The target is a (2Fe-2S) ferredoxin domain-containing protein from Sporocytophaga.

Target sequence: MSKEPKKPEKIFYVCTGSKCKKKGGKLIQKSLKGLIKENKLRNLAVIKTGCTDRCKLGPVVCVQPENSWHFFMDVQKAAGLLEEIHEEKNKE

Starting nanobody, numbered sequentially along the chain: QVQLQESGGGLVQAGGSLRLSCAASGTLSSDNVGGWYRQAPGKEREFVAAINDDGRTKYADSVKGRFTISRDNAKNTVYLQMNSLKPEDTAVYYCAVYDPRRRRYGYYEYWGQGTQVTVSS

Computed backbone of the complex, before any changes:
Amino acid sequence: MSKEPKKPEKIFYVCTGSKCKKKGGKLIQKSLKGLIKENKLRNLAVIKTGCTDRCKLGPVVCVQPENSWHFFMDVQKAAGLLEEIHEEKNKE
Amino acid sequence: QVQLQESGGGLVQAGGSLRLSCAASGTLSSDNVGGWYRQAPGKEREFVAAINDDGRTKYADSVKGRFTISRDNAKNTVYLQMNSLKPEDTAVYYCAVYDPRRRRYGYYEYWGQGTQVTVSS
Repeated sequence: MSKEPKKPEKIFYVCTGSKCKKKGGKLIQKSLKGLIKENKLRNLAVIKTGCTDRCKLGPVVCVQPENSWHFFMDVQKAAGLLEEIHEEKNKE
Repeated sequence: QVQLQESGGGLVQAGGSLRLSCAASGTLSSDNVGGWYRQAPGKEREFVAAINDDGRTKYADSVKGRFTISRDNAKNTVYLQMNSLKPEDTAVYYCAVYDPRRRRYGYYEYWGQGTQVTVSS
């Protein structure tokens, strides 16, 4: 039984800076937030970030706490990543 | 551990072509991203091209239309076809691979030793 407010177990950091926005970063952020809300995945969160020095490989999504970096993202790949992470939790 | 070995560099006349290869030894995740960077004397290393696992590509503006990145996943090899070469393309070309499946300590970023490309006018 938890004694403290529940915190997200995993966080998706999505670059929505101007370079990543032109490549679809904003759409990815909105899609992930929508999927999390619709499926009641309270252990996951999405946070916006500014551009990184890796924006040339964008859109970029970083997943914490494992610090995994995902390049060439689009809405479909982001949904697949979310599903993969959710399934990994369920297997534990 | 993954090691990268570039090959295919050399001396070529302006307007000519070269094909660079980057062979990876060891095991990479299937969703890795391959890329090429270059560094001319006295300049910072700059991005040239990248290719992801589904074949989508990105190029620096200075090489669009002249260079083509490709990959052969069965051979763990990334290629850079360089056409219409100019003297300003002279540089050491480095292969890079990003493996996103590093779950606890970040991503793996691997670099080759570099191969010299010299374009004479």

Every structure and outcome here is a prediction, with no binding measurement behind it.

## Candidate 1: R104->P

Q: What does proline do in place of R104, in the binder's CDR3 loop?

A: It is expected to help, and this candidate becomes the baseline. The arginine only grazes the target's E66, and the proline has no lasting contact, so contacts don't explain the gain. Proline restricts the backbone and may steady the loop.

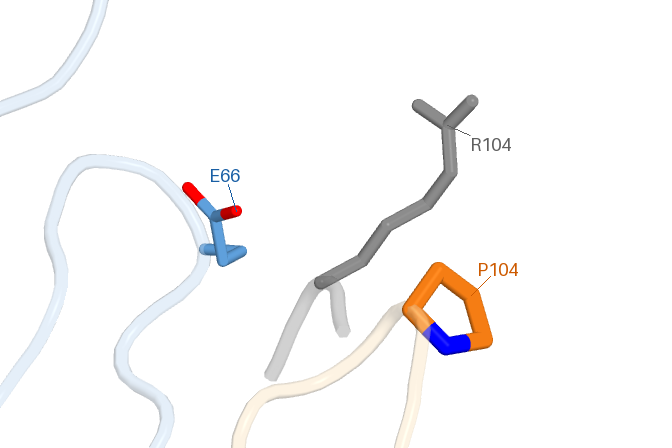
R104->P near the target's E66, with the old side chain in gray, the new one in orange and target residues in blue. The close-ups each come from a single predicted structure, whose polar contacts are dashed; only those that persist from model to model count as bonds in the text.

## Candidate 2: P100->Y

Q: What if another CDR3 residue, P100, becomes tyrosine?

A: The prediction hardly moves, so the baseline stays. Proline rests against the target's H70; tyrosine keeps that contact, reaches the neighboring W69 and hydrogen bonds to its backbone. But the pose shifts, and the binder's D54 and R56 lose their salt bridges to the target's K77 and D74, perhaps cancelling the gains.

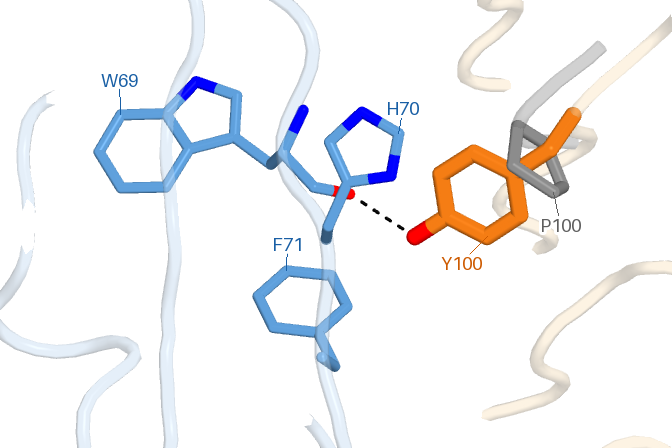
P100->Y beside the target's W69, H70 and F71, with the old binder laid onto the new pose.

## Candidate 3: R101->T and Y108->T

Q: How do two threonines fare in CDR3?

A: The pair underperforms in silico and is dropped. In the baseline, R101 forms a salt bridge with E84 on a target helix, while the binder's Y108 has no steady partner. The mutant cannot be placed reliably on the target, and neither mutation can be singled out.

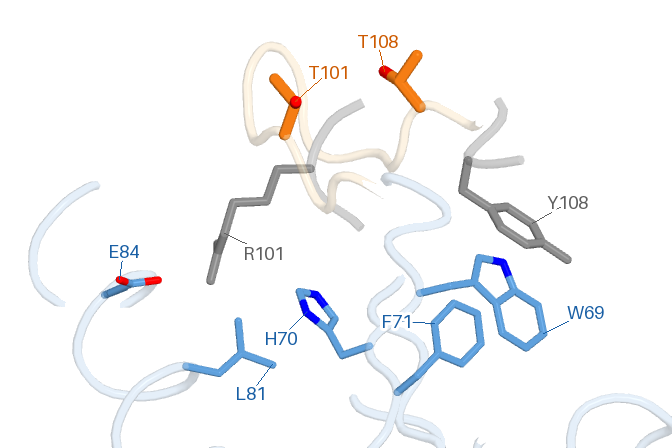
R101->T and Y108->T, with the target's W69, H70, F71, L81 and E84.

## Candidate 4: D53->E and P100->Y

Q: What happens when P100->Y is paired with a longer acid in CDR2?

A: This candidate comes out ahead in the prediction, and both mutations are kept. E53 bridges to the target's K77, as D53 does. Y100 again lies against the target's W69 and H70 and bonds to the W69 backbone. The pose shifts, with the binder's R102 gaining packing against the target's E84, and its R103 a salt bridge to the target's E87.

Since P100->Y alone is neutral, E53 appears to tip the balance in this pairing. Its extra reach may suit the shifted pose.

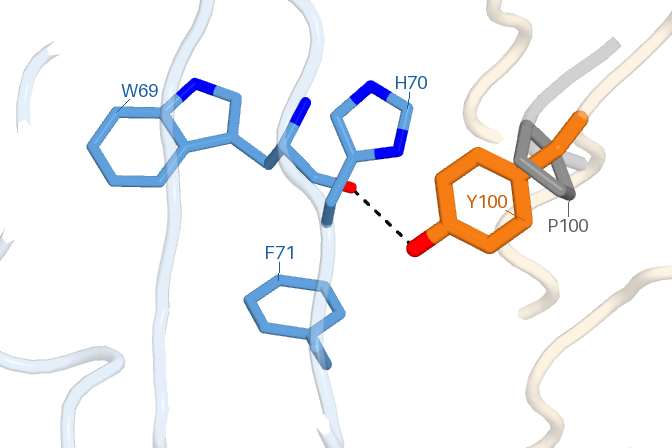
P100->Y with the target's W69, H70 and F71, the old binder overlaid on the new pose.

## Candidate 5: Y105->E

Q: What comes of trading a CDR3 tyrosine for glutamate?

A: Y105->E is predicted to be harmful and is set aside. The tyrosine hydrogen bonds to the target's S68 and H70, leans on its H70 and L81, and makes a backbone hydrogen bond to its E88. Glutamate gives all this up and merely brushes the target's E66. An acid is probably unwelcome among the glutamates there.

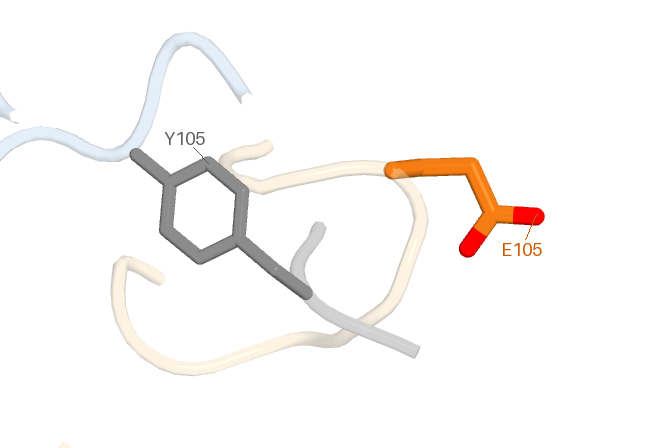
Y105->E, with the old binder laid onto the new pose and no target residue close enough to draw.

## Candidate 6: T57->R

Q: Does an arginine at CDR2 position 57 matter?

A: It is predicted to be harmless but no improvement, so T57 stays. Both side chains only skim the target's F72, which may leave the added charge little to do.

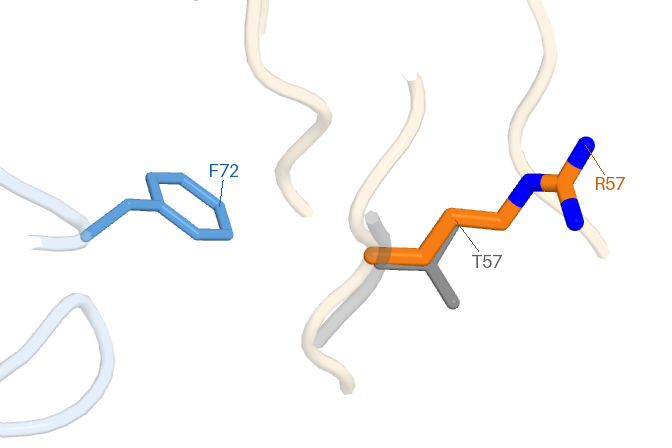
T57->R next to the target's F72.

## Candidate 7: N32->Y and K58->A

Q: How about a tyrosine in CDR1 together with an alanine in CDR2?

A: The combination is computed to be favorable and becomes the baseline. Position 32 has no stable target contact either way. K58 touches the target's L57 and F72 and bonds to its G58 backbone, but also sits near its positively charged K23. Alanine retains only the F72 contact. Relief of that repulsion could outweigh the lost contacts, though neither mutation is tested alone.

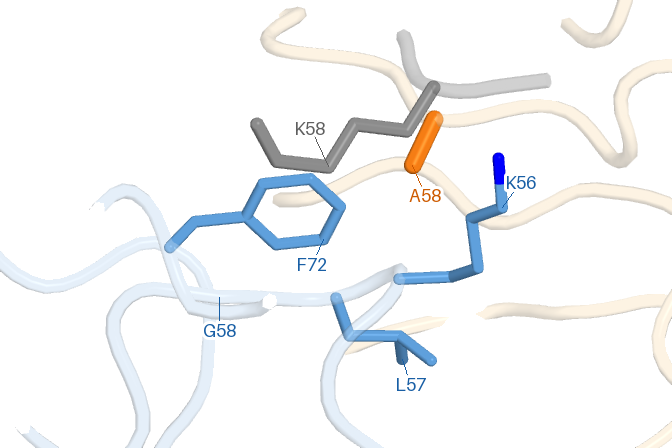
K58->A among the target's K56, L57, G58 and F72.

## Candidate 8: Y108->K

Q: What does lysine do at CDR3 position 108?

A: It is expected to hurt, so Y108 remains. Neither residue holds on to the target, and the contacts offer no explanation. The tyrosine may support the shape of the binder's own loop.

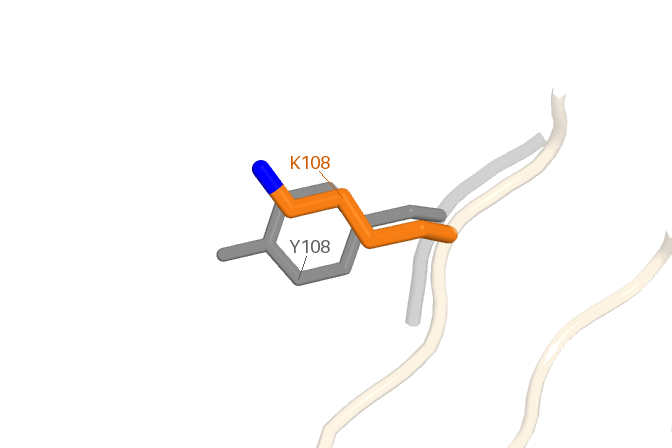
Y108->K, with no target residue near enough to show.

## Candidate 9: D54->E and Y108->K

Q: And if that lysine comes with a glutamate at CDR2 position 54?

A: The candidate comes out behind in the prediction and is discarded. E54 preserves the salt bridge that D54 makes with the target's K77, and the binder's K108 still finds no partner. Given candidate 8, the lysine is the likelier cause.

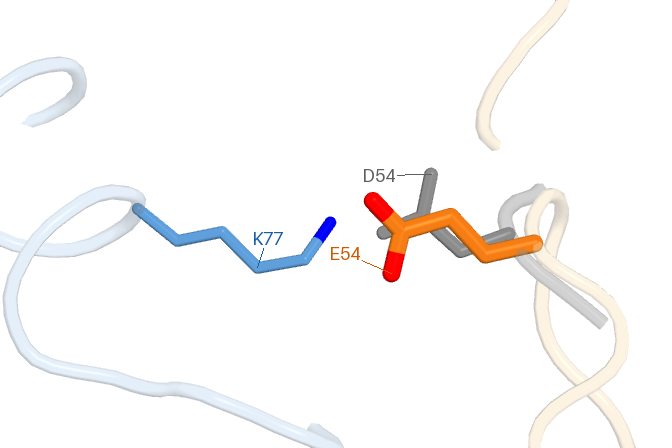
D54->E beside the target's K77.

## Candidate 10: D54->G and Y100->L

Q: How does the binder respond to glycine in CDR2 and leucine in CDR3?

A: Together they are computed to be unfavorable, and the baseline holds. Glycine forfeits the salt bridge to the target's K77. Leucine still meets the target's H70 but loses both the packing and the backbone hydrogen bond at its W69. The binder's Y105 also loses its backbone bond to the target's E88. Either mutation could be responsible.

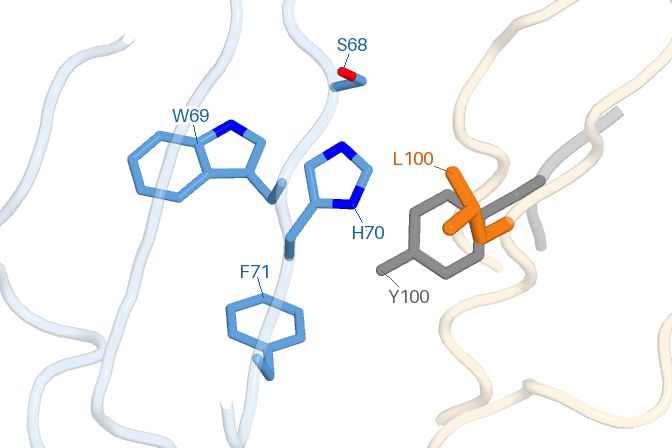
Y100->L with the target's S68, W69, H70 and F71.

## Candidate 11: R101->Q and Y105->E

Q: What follows when CDR3 loses a positive charge and gains a negative one?

A: The design underperforms in silico and is not kept. In this baseline R101 has no regular target contact, and glutamine adds none. E105 sheds the tyrosine's contacts with the target's S68, H70 and E88, and the bridge from the binder's R102 to the target's E84 disappears. This echoes candidate 5 and points to the glutamate.

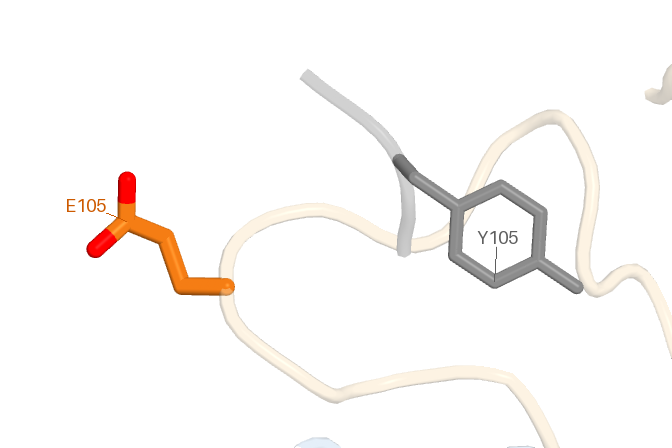
Y105->E, with the old binder overlaid on the new pose and no target residue within drawing range.

## Candidate 12: P104->A and Y105->F

Q: What if these CDR3 neighbors become alanine and phenylalanine?

A: The pair is predicted to be harmful, and both are left behind. Where proline scarcely reaches the target's E88, alanine settles against its L81 and I85. Phenylalanine contacts the target's K10, E84, I85 and E88 but, lacking a hydroxyl, loses the tyrosine's hydrogen bonds to S68 and H70. The extra packing apparently fails to repay the loss of those bonds, of proline's stiffness, or of both.

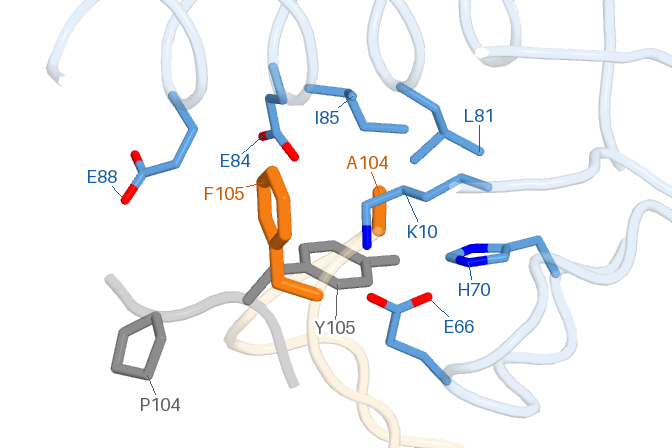
P104->A and Y105->F amid the target's K10, E66, H70, L81, E84, I85 and E88.

## Candidate 13: D54->E

Q: What does the longer acid at binder position 54 do by itself?

A: It comes out about level in the prediction, so D54 stays. This time E54 makes only glancing contact with the target's K77, and the binder's R56 loses its bridge to the target's D74, at little apparent cost. That strengthens the case against Y108->K in candidate 9.

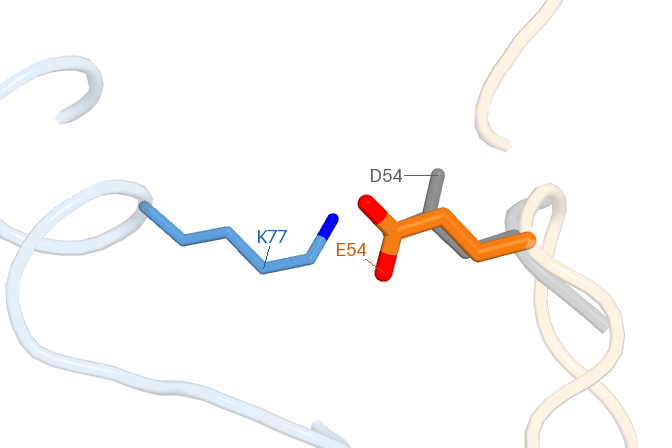
D54->E and the target's K77.

## Candidate 14: L28->I

Q: How does swapping leucine for its isomer in CDR1 play out?

A: The swap is computed to be neutral and is not adopted. Neither side chain engages the target, and their similar size and greasiness probably make them interchangeable here.

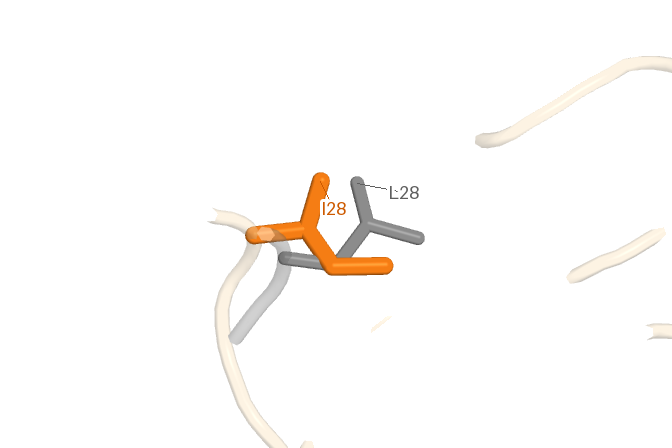
L28->I, with no target residue close enough to appear.

## Candidate 15: Y105->R

Q: What about arginine at CDR3 position 105?

A: It outperforms the baseline in silico and is carried forward. The tyrosine's hydrogen bonds to the target's S68 and H70 give way to a salt bridge with its E88 and a hydrogen bond to its E84 backbone. Meanwhile the binder's Y100 leaves the target's W69 for S68 and L81.

A long, positive hydrogen bond donor seems to suit this acidic helix. That fits the other variants, since glutamate brings a like charge and phenylalanine's side chain cannot donate a hydrogen bond.

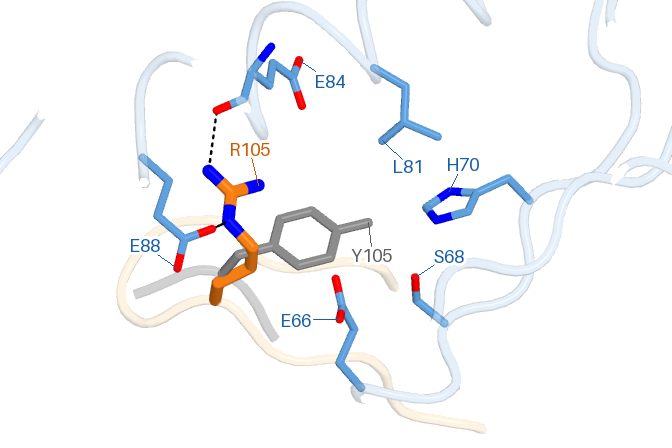
Y105->R with the target's E66, S68, H70, L81, E84 and E88.

## Candidate 16: E109->R

Q: What is the effect of reversing the charge at CDR3 position 109?

A: It is expected to hurt badly, so E109 is retained. The glutamate forms a salt bridge with R54 in a target loop, whereas arginine makes no lasting contact. Replacing an attraction with a possible repulsion likely explains the large drop.

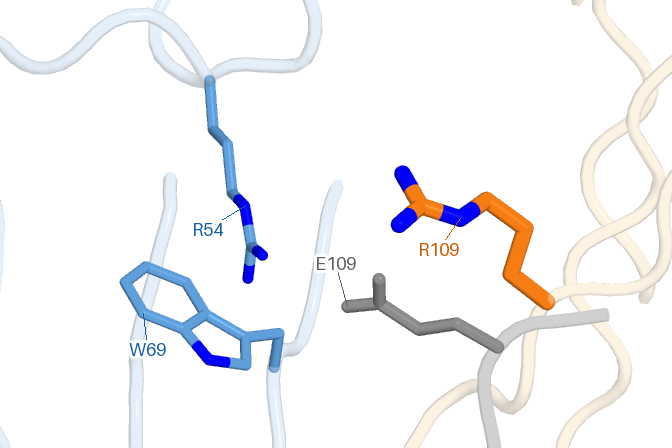
E109->R near the target's R54 and W69.

## Candidate 17: E53->Q

Q: What if CDR2's E53 keeps its size but loses its charge?

A: E53->Q comes out behind in the prediction and is rejected. The salt bridge to the target's K77 dwindles to a faint touch, and the binder's R105 loses its bond to the target's E84 backbone. Because glutamine is so similar in shape, the charge is probably what matters.

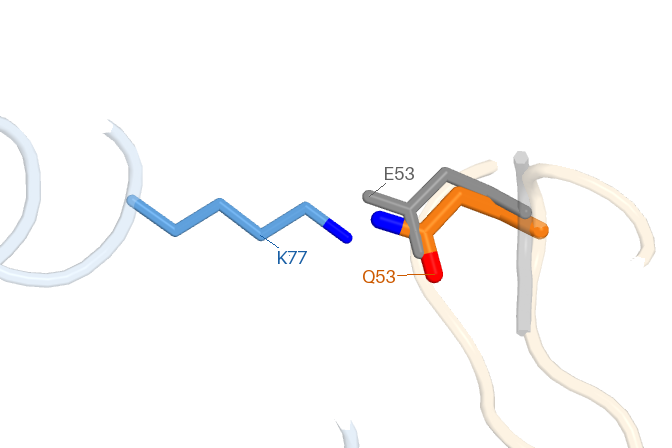
E53->Q beside the target's K77.

## What the predictions favor

The best design is candidate 15, which carries N32->Y, D53->E, K58->A, P100->Y, R104->P and Y105->R. It comes out far ahead of the start in the prediction, with a confidently modelled interface.

Its sequence: QVQLQESGGGLVQAGGSLRLSCAASGTLSSDYVGGWYRQAPGKEREFVAAINEDGRTAYADSVKGRFTISRDNAKNTVYLQMNSLKPEDTAVYYCAVYDYRRRPRGYYEYWGQGTQVTVSS

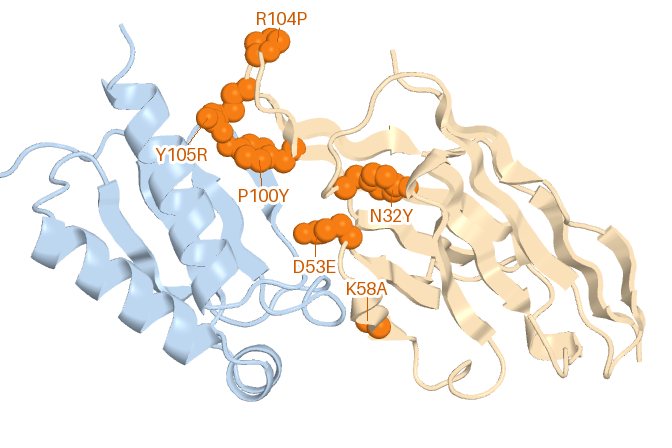
The whole final complex, with the target in pale blue, the binder in pale orange and side chains that differ from the start as orange spheres.

The predictions favor a hydrophobic center surrounded by matched charges. The binder's V33, F47, A50, N52, A58 and Y98 cover the target's L57, F71 and F72, while tyrosines at binder positions 100 and 107 lie along the target strand from S68 to H70.

Around that center, binder acids meet target bases: E109 pairs with R54, E53 and D54 with K77, and D61 with K56. Single mutations give the clearest support for acids at 109 and 53. Binder arginines likewise meet target acids: R56 pairs with D74, R102 with E84, and R105 with E88.

On the binder, the predictions argue against an acid at 105, a positive charge at 109 and removing the charge at 53. More tentatively, they prefer a small neutral residue to lysine at 58. They also favor proline at 104 and tyrosine at 108, even though neither holds a steady contact with the target.